Researcher: One tyrosine stands out at this site, set between two glycines in a loop of the target, a DUF1877 domain-containing protein from Sphingobacteriaceae. The binder is a 70-residue helical minibinder.

Target: MGIIQQYVRIDQDTLDRYVENSQLLQDDLFSTPHSEKNNLLDIGKSWDGLFYVITGEPLTNHKAVTPPLKWLIYGPNILDLEQDMGYGPATYLTATQTQELFDAVKVIAEQSLSDRFDANKMNEEGVYPEFWEDPEALNYLIEEFRKLKAFLQVATQENQAVISFLC

Starting binder: SFIEKVKNPIRRIFREFEEEIAGTGSSEEDLEEIAEARVFFLKKAEDVENNEEPIDLLIEIILFAKRFVR

The predicted pose of the binder on its target:
């Protein structure tokens, strides 16, 4: 099972409706299989590792990370405190905040991720899921990074908000 | 109240988490640590209007939970 992260890109009108009635998000997610959703990104268990190699900090040190990269896992806005997406409520980025995050991510070279990757230290810091000695672990993170960057690029191009949640 | 709105997701997260972990044959020490964490986070939620941001509290909860989930 595990703890996985998903992102959903939506226009401002749809975000406004979800803010007024958070159940609509869950209704929309269940109405279509994930493999058929063009606006959903599933990065699996990579969220903690990506935070580490993108920001240079483990999530345990999240208070040292500033926006916009602080928003990689949890956006600055809670959709509905009483919502349960699995491991808590969803958070969101406005269209402007999405652009800020994409602008920060797009200038990060893949080599920087490789340079920051340190299997022993990531396991010592408890970076989920603590499998970082696996010879495919870095390639896994690079592949998920490419997906996240492409997702944020589309969301930015379409002036969209992004909802994020752990499930 | 706002404090109860913050506590409710904490109660739900820990209820589902405790049920999942209990089903795995977890040690008595692990179960005790999880129960203590639930009490700790519920009490910490009482400070959200003064010294604690709800998002930071959610982050601290996931930092705890990930220690027990594969």
């Amino acid at each position: 099972m595990g703890i996985i992260q998903q992102y959903v890109r939506i226009d401002q009108d749809t975000l406004d409706r979800y803010v007024e009635n958070s159940q609509l998000l869950q209704d929309d997610l269940f109405s279509t299989p994930h493999s058929e959703k063009n606006n959903l990104l599933d990065i699996g268990k990579s969220w903690d590792g990506l935070f580490y190699v993108i920001t240079g900090e483990p999530l345990t040190n999240h208070k040292a990370v500033t926006p916009p990269l602080k928003w990689l896992i949890y956006g600055p806005n809670i959709l509905d405190l009483e919502q349960d997406m699995g491991y808590g409520p969803a958070t969101y980025l406005t269209a402007t905040q999405t652009q800020e995050l994409f602008d920060a991510v797009k200038v990060i070279a893949e080599q920087s991720l490789s340079d920051r990757f340190d299997a022993n230290k990531m396991n010592e810091e408890g970076v989920y899921p603590e499998f970082w000695e696996d010879p495919e672990a870095l390639n896994y993170l690079i592949e998920e990074f490419r997906k996240l960057k492409a997702f944020l690029q589309v969301a930015t191009q379409e002036n969209q908000a992004v909802i994020s949640f752990l499930c | 109240s706002f404090i109860e709105k913050v506590k409710n997701p904490i109660r739900r997260i820990f209820r589902e988490f405790e049920e999942e972990i209990a089903g795995t044959g977890s040690s008595e020490e692990d179960l005790e640590e999880i129960a203590e964490a639930r009490v700790f986070f519920l009490k910490k939620a009482e400070d959200v209007e003064n010294n604690e941001e709800p998002i930071d509290l959610l982050i601290e909860i996931i930092l705890f939970a990930k220690r027990f989930v594969r």

How do they meet?

Modeller: All structures and binding outcomes here are computed, not measured. That tyrosine is the target's Tyr87. The binder's first helix lies along the loop from Leu81 to Gly88, its third helix covers the target's Leu59, His62 and Tyr74, and its tail reaches Tyr128.

Researcher: The starting binder is the parent sequence until a mutant improves on it. What do Ile13Met, Glu16Gln and Arg70Pro do?

Modeller: This mutant ranks better and becomes the parent sequence. Met13 keeps isoleucine's contacts with target Tyr87 and Gly88. Glu16 sat near the like-charged target Asp84, whereas neutral Gln16 rests on Gly86 and Tyr87. Pro70 retains the backbone hydrogen bonds to target Lys45 and Tyr128. No single replacement can take the credit.

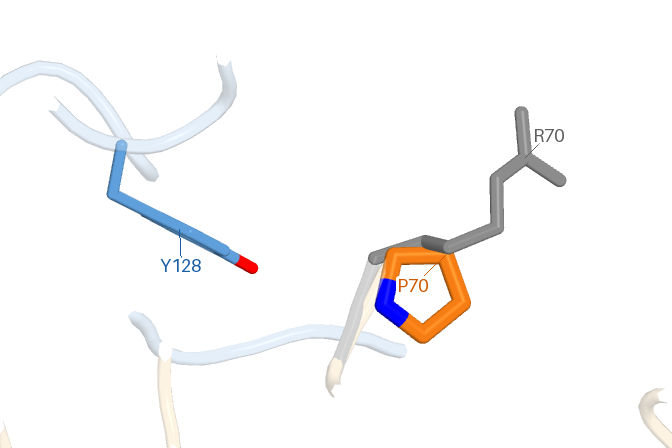
Arg70Pro beside Tyr128, with the old side chain gray, the new one orange and the target blue. These views use one predicted model apiece and draw its polar contacts as dashes; the text follows the consensus of the predictions, so the two can differ.

Researcher: And Pro54Val with Ile59Leu, in the third helix?

Modeller: It is more likely to bind, by the model, so both carry forward. Pro54 only grazed target Ile78 and Leu81, while Val54 packs against Ile78. Binder Leu59 still meets target Leu59, His62 and Tyr74. Closer nonpolar packing may help, as may removing a proline from a helix.

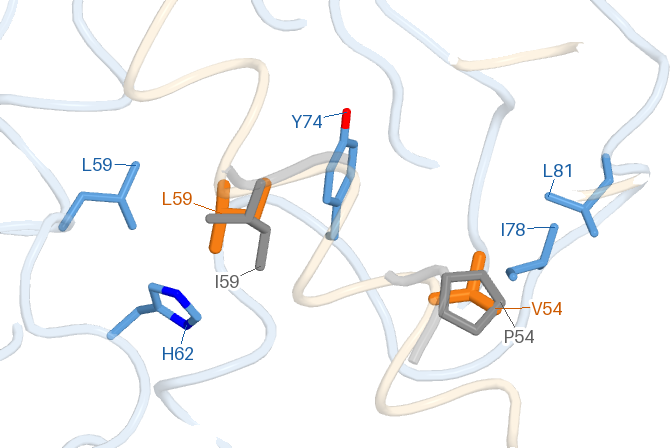
Ile59Leu and Pro54Val with target Leu59, His62, Tyr74, Ile78 and Leu81.

Researcher: What about Lys5Met, Val6Ile and Arg12Asn?

Modeller: The ranking is about the same, and the parent sequence stays. Met5 packs on target Leu81, which lysine only brushed, while Ile6 finds no steady partner. Asn12 keeps target Asp84 but gives up arginine's salt bridge to Glu82 and its hydrogen bonds to the loop backbone.

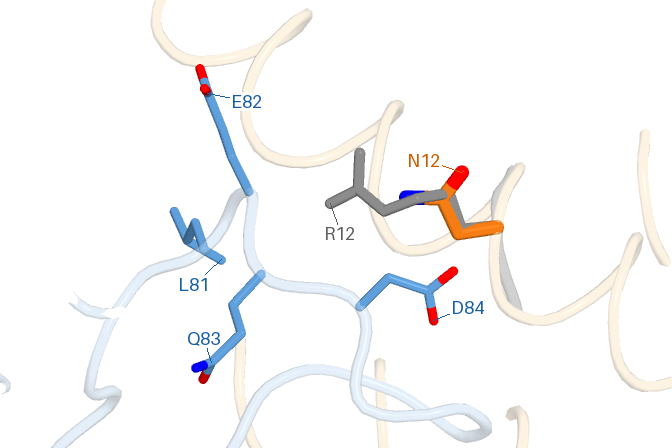
Arg12Asn beside target Leu81, Glu82, Gln83 and Asp84.

Researcher: Suppose the replacements are Asp56Gln and Val69Ile.

Modeller: That mutant ranks level and is not kept. Gln56 stays against target His62 but loses the salt bridge to Lys70. Ile69 adds target Tyr87 to valine's contacts with Gly2 and Ile3. The effects could be small or could cancel.

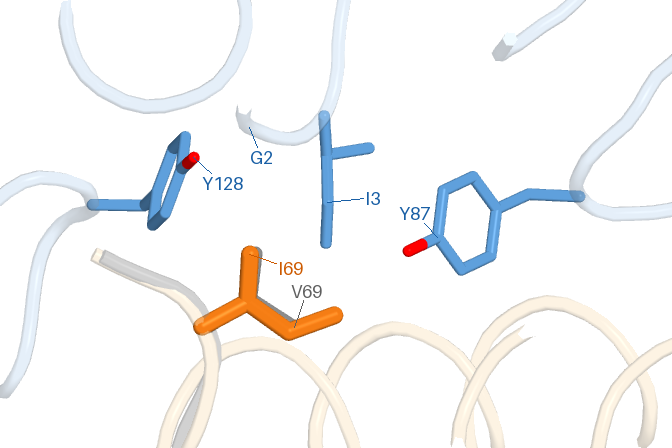
Val69Ile among target Gly2, Ile3, Tyr87 and Tyr128.

Researcher: How does Arg12Asn fare with Ile62Met?

Modeller: About as well as the parent sequence, which remains. Asn12 again keeps only target Asp84. Ile62 sits in a hydrophobic pocket of target Trp47, Tyr87 and Leu166, and Met62 trades Trp47 for Ile3. A flexible nonpolar chain seems able to fill that space too.

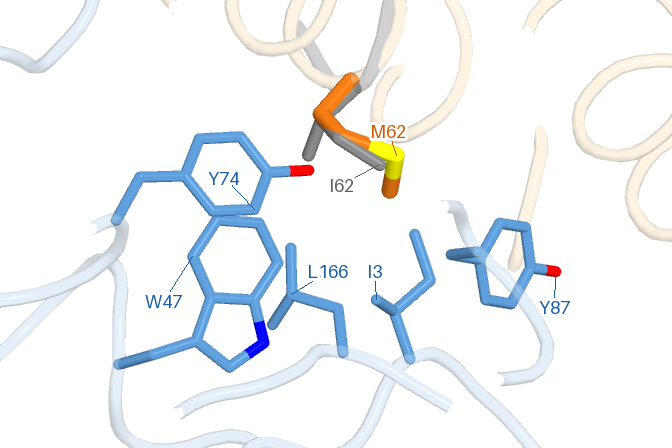
Ile62Met with target Ile3, Trp47, Tyr74, Tyr87 and Leu166.

Researcher: What of Glu20Lys, Asp56Val and Ala65Val?

Modeller: Binding is about equally likely, by the model, so none is adopted. Lys20 exchanges a hydrogen bond to the target's Gly2 backbone for packing on Tyr87. Val65 also reaches Tyr87, while binder Gln16 loses it. Val56 holds target His62 without the Lys70 salt bridge.

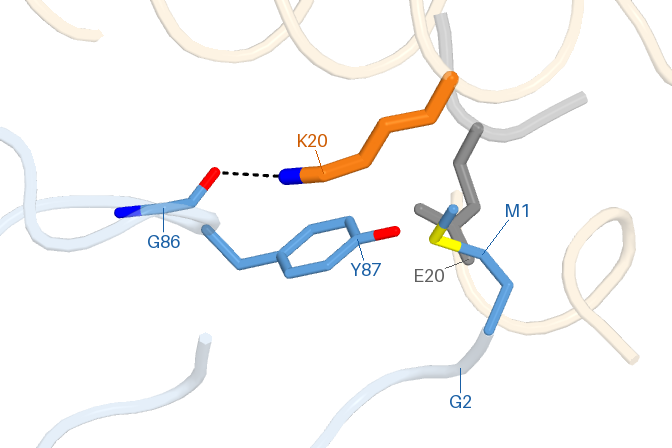
Glu20Lys near target Met1, Gly2, Gly86 and Tyr87.

Researcher: And Arg12Phe, Ile55Met and Pro70Asp?

Modeller: The ranking holds steady, as does the parent sequence. Phe12 lies across target Glu82, Gln83, Asp84 and Gly88, offering packing in place of arginine's polar bonds. Met55 keeps target Tyr74 and Ile78 but swaps Pro76 for Thr91. Asp70 makes the same backbone bonds as proline.

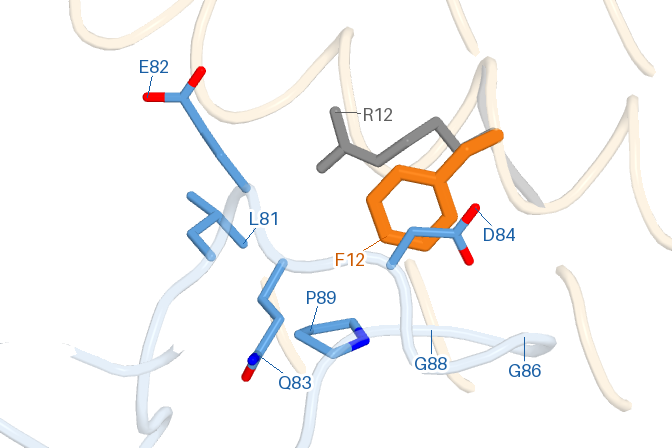
Arg12Phe along the target loop from Leu81 to Pro89.

Researcher: What happens with Asn8Phe and Met13Leu?

Modeller: They rank alongside the parent sequence and are set aside. Phe8 leans on target Glu82, to which asparagine hydrogen-bonded, and binder Arg12 loses its salt bridge there. Leu13 covers target Tyr87 and Gly88 as methionine did, suggesting that either nonpolar shape serves.

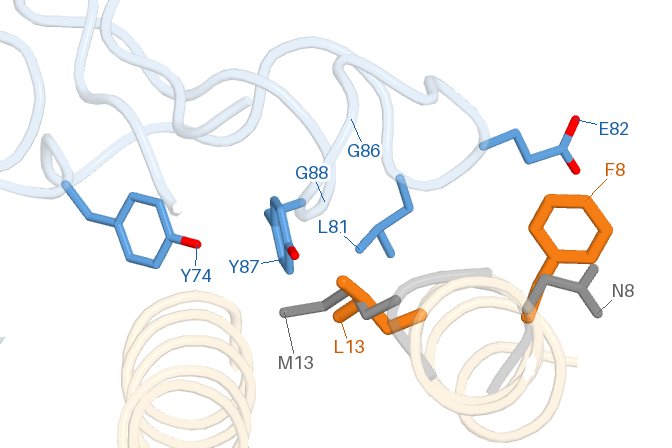
Met13Leu and Asn8Phe with target residues including Glu82, Tyr87 and Gly88.

Researcher: Does Gln16Glu with Phe17Met change anything?

Modeller: Not in the ranking, so the parent sequence stands. Glu16 rests on target Gly86 and Tyr87 like glutamine, and Met17 skims Tyr87 like phenylalanine. Since the acid returns without evident cost, its removal is a doubtful explanation for the first mutant's gain.

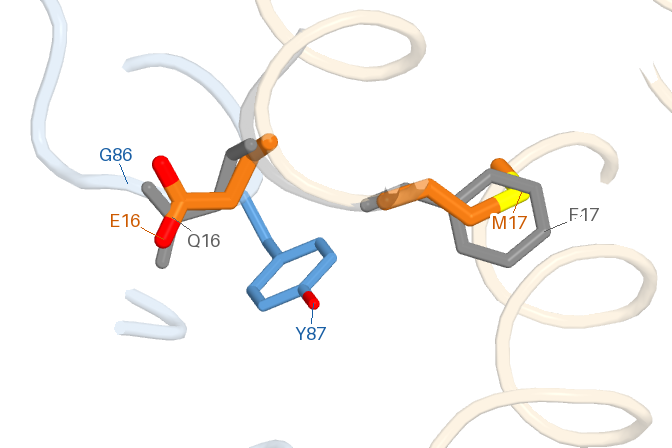
Gln16Glu and Phe17Met beside target Gly86 and Tyr87.

Researcher: How about Arg12Asn, Met13Ile and Arg38Glu?

Modeller: This mutant is no more or less likely to bind, by the model, and is dropped. Asn12 retains just target Asp84, and Ile13 preserves the packing on Tyr87 and Gly88. Position 38, in the second helix, has no lasting target contact with either charge.

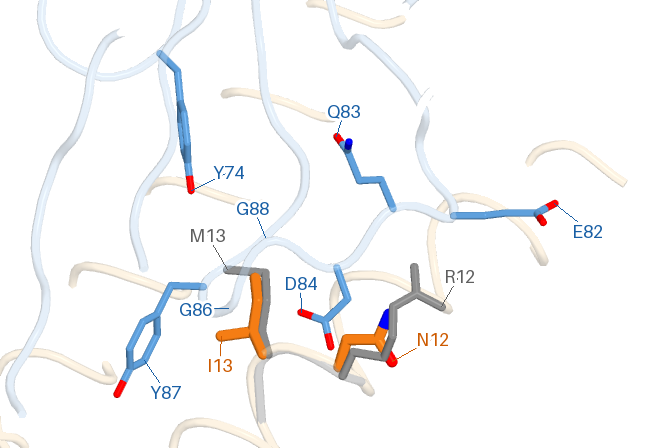
Arg12Asn and Met13Ile with target residues including Glu82, Asp84, Tyr87 and Gly88.

Researcher: What do Pro9Ile, Asp56Asn and Leu63Val give?

Modeller: A mutant that ranks better and takes over as the parent sequence. Pro9 hardly reached target Leu81 and Pro89, but Ile9 packs on both, and binder Phe2 and Lys5 also settle against Leu81. Asn56 turns the salt bridge with target Lys70 into a hydrogen bond. Val63 keeps target Leu59 and Thr60. A better-seated first helix is a plausible cause, though Ile9 is not tested alone.

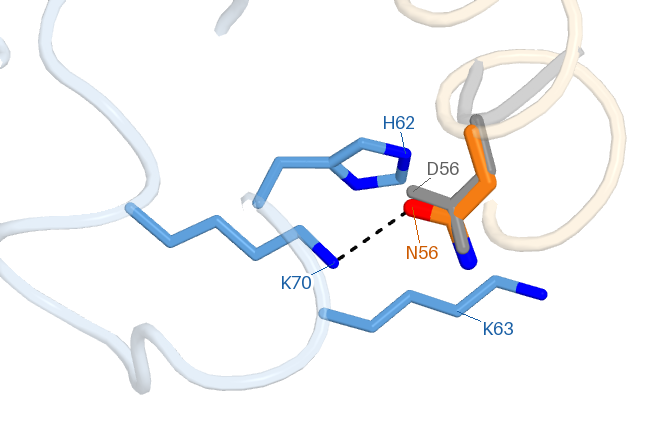
Asp56Asn with target His62, Lys63 and Lys70.

Researcher: And Gln16Asn, Glu20Met and Pro70Lys?

Modeller: They rank about even and do not carry forward. Asn16 trades packing for hydrogen bonds to target Asp84 and the Gly86 backbone. Met20 does the reverse, losing its bond to target Gly2 while touching Gly2 and Tyr87. Lys70 in the binder keeps the backbone bonds, which apparently need no particular side chain.

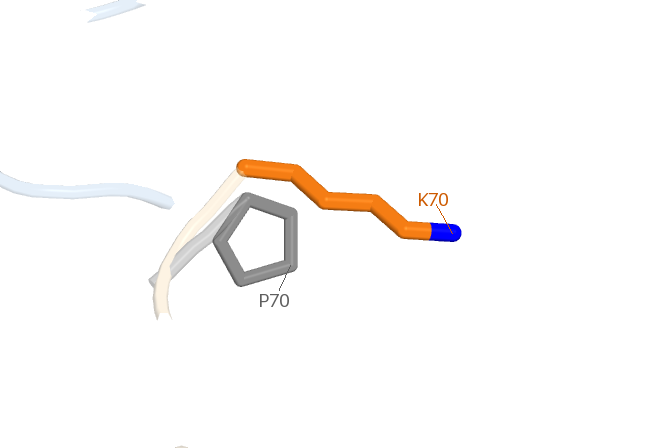
Pro70Lys, with no target residue near enough to be drawn.

Researcher: What about pairing Arg12Asn with Asn51Thr?

Modeller: The ranking barely differs, and the parent sequence is retained. Thr51 touches target Ile78 as asparagine did. Asn12 stays on target Asp84 but loses the hydrogen bonds to the Leu81 and Gln83 backbone, so arginine's long reach looks dispensable.

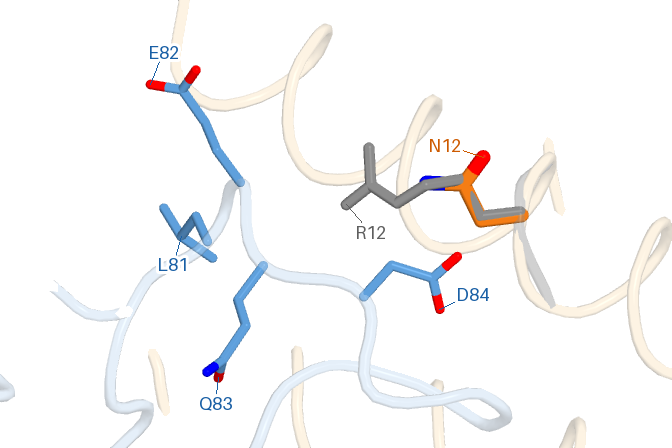
Arg12Asn next to target Leu81, Glu82, Gln83 and Asp84.

Researcher: How do Asn51His, Leu58His and Ile62Arg fare?

Modeller: The mutant is less likely to bind, by the model, and is discarded. His51 adds target Leu81 to its Ile78 contact, and His58 shifts from Tyr74 to Pro89. Arg62 hydrogen-bonds to the target's Tyr87 backbone and still touches Tyr87 and Leu166, but loses Trp47 and Tyr74. Placing a charge in this hydrophobic pocket is probably costly, although the histidines may share the blame.

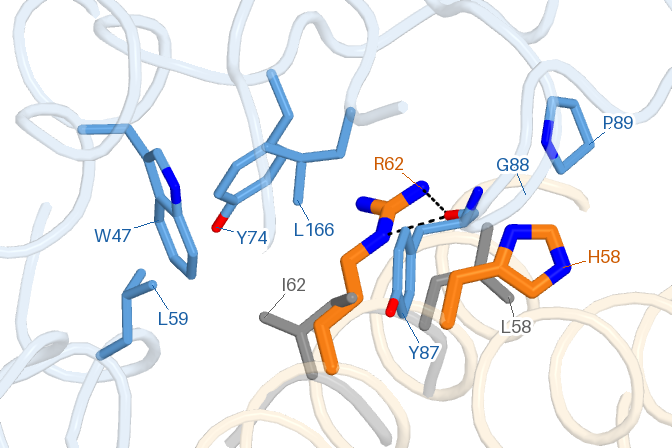
Ile62Arg and Leu58His with target residues including Trp47, Tyr74, Tyr87, Pro89 and Leu166.

Researcher: And Met13Ile, Phe17Val and Asn56Asp?

Modeller: These rank on a par with the parent sequence, which stays. Ile13 holds target Tyr87 and Gly88, and Val17 remains at the fringe of Tyr87. Asp56 restores the salt bridge to target Lys70 without apparent benefit, so charge seems to matter little there.

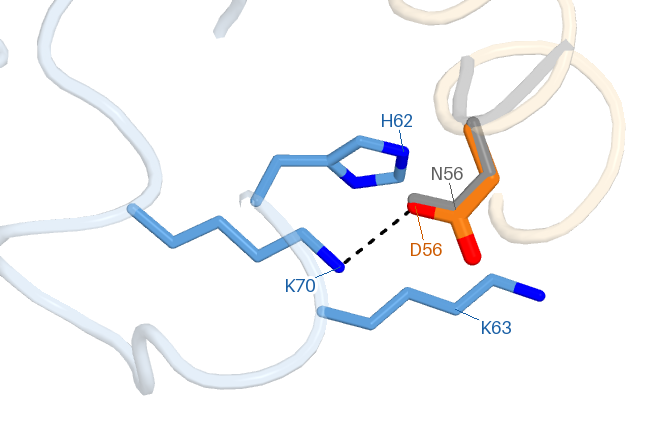
Asn56Asp beside target His62, Lys63 and Lys70.

Researcher: What comes of Val63Met with Val69Phe?

Modeller: It ranks worse, so both valines remain. Met63 adds target His62 to Leu59 and Thr60, and Phe69 adds Tyr87 to Gly2, Ile3 and Tyr128. However, binder Glu20 loses its hold on target Gly2. The bulky ring may crowd that corner, where isoleucine was tolerated, but the two replacements cannot be separated.

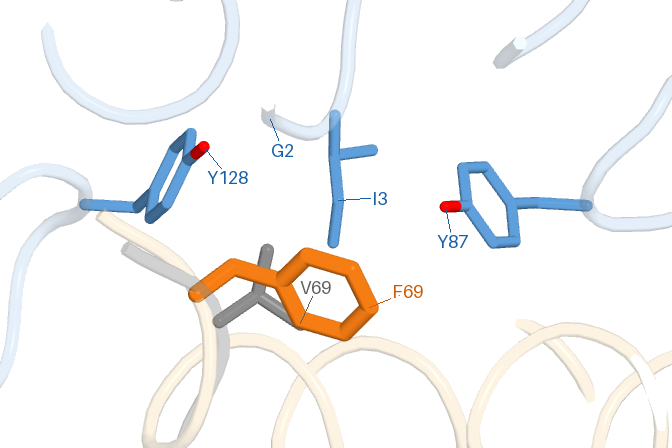
Val69Phe among target Gly2, Ile3, Tyr87 and Tyr128.

Researcher: What about Lys5Leu, Leu59Thr and Pro70Asn?

Modeller: Binding is about as likely as before, by the model, and the parent sequence is unchanged. Leu5 packs on target Leu81 and Glu82 without lysine's salt bridge. The smaller Thr59 keeps target Leu59 and His62 but falls short of Tyr74. Asn70 preserves the backbone bonds.

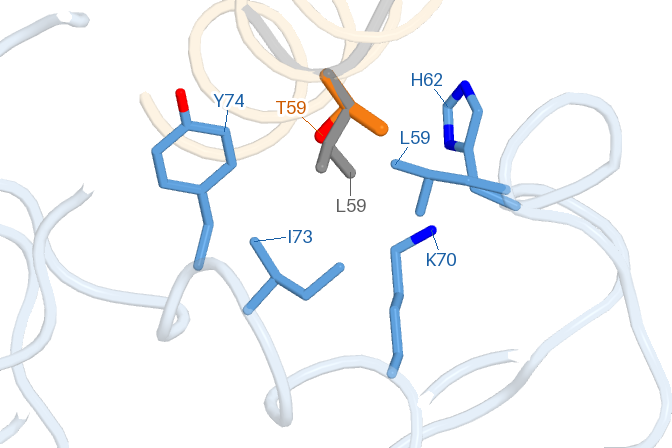
Leu59Thr with target Leu59, His62, Lys70, Ile73 and Tyr74.

Researcher: And Phe17Trp with Ile55Leu?

Modeller: This mutant ranks worse and is left behind. Trp17 still only skims target Tyr87, and Leu55 meets Tyr74, Pro76 and Ile78 just as isoleucine did. Nearby, binder Gln16 loses Tyr87 and Arg12 changes backbone partners. The contacts do not clearly explain the drop.

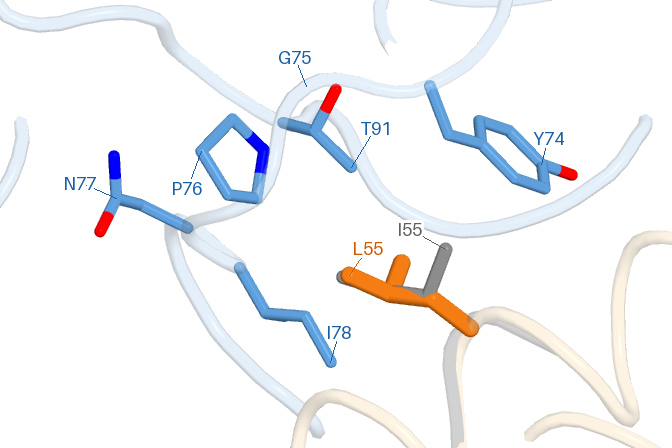
Ile55Leu with target Tyr74, Gly75, Pro76, Asn77, Ile78 and Thr91.

Researcher: What do Ile62Met and Lys66Arg do?

Modeller: They rank about the same and are not adopted. Met62 again swaps target Trp47 for Ile3. Arg66 also leaves Trp47, but keeps lysine's salt bridge to target Asp48 and hydrogen bond to the Gly126 backbone, adding one to the Glu125 backbone. Either positive side chain seems to suit this acidic spot.

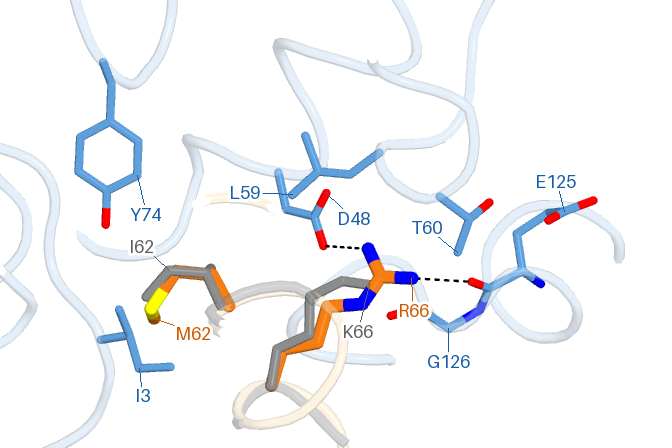
Lys66Arg and Ile62Met with target residues including Ile3, Asp48, Tyr74, Glu125 and Gly126.

Researcher: Which design comes out best overall?

Modeller: The one carrying Pro9Ile, Ile13Met, Glu16Gln, Pro54Val, Asp56Asn, Ile59Leu, Leu63Val and Arg70Pro. It ranks far better than the start, and its interface is predicted with confidence.

Final binder: SFIEKVKNIIRRMFRQFEEEIAGTGSSEEDLEEIAEARVFFLKKAEDVENNEEVINLLLEIIVFAKRFVP

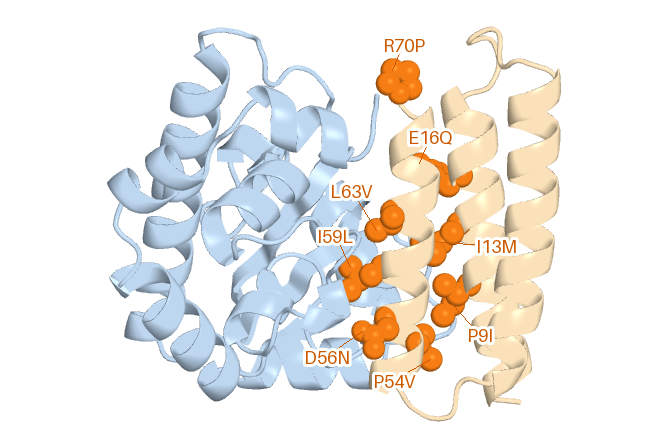
The whole final complex, with the target pale blue, the binder pale orange and the side chains that differ from the start as orange spheres.

Researcher: So what does this target want from a binder?

Modeller: The predictions favor nonpolar side chains of moderate size on both contacting helices. In the first, Ile9 covers target Leu81 and Pro89, and methionine, leucine or isoleucine at 13 covers Tyr87 and Gly88. In the third, Val54 and Ile55 meet target Ile78, Leu59 and Val63 lie over the target's Leu59, and isoleucine or methionine at 62 fills the pocket by Tyr87 and Leu166.

Lysine or arginine at 66 pairs with target Asp48, though no uncharged alternative is tested. Valine or isoleucine suits 69, and position 70 binds through its backbone. Positions 12, 16, 20 and 56 accept varied side chains, and extra polar bonds there bring no clear predicted gain.

Since replacements come in groups, the warnings are inferences. The predictions lean against proline at 9 and 54, arginine at 62 with histidines at 51 and 58, methionine at 63 with phenylalanine at 69, and tryptophan at 17 with leucine at 55.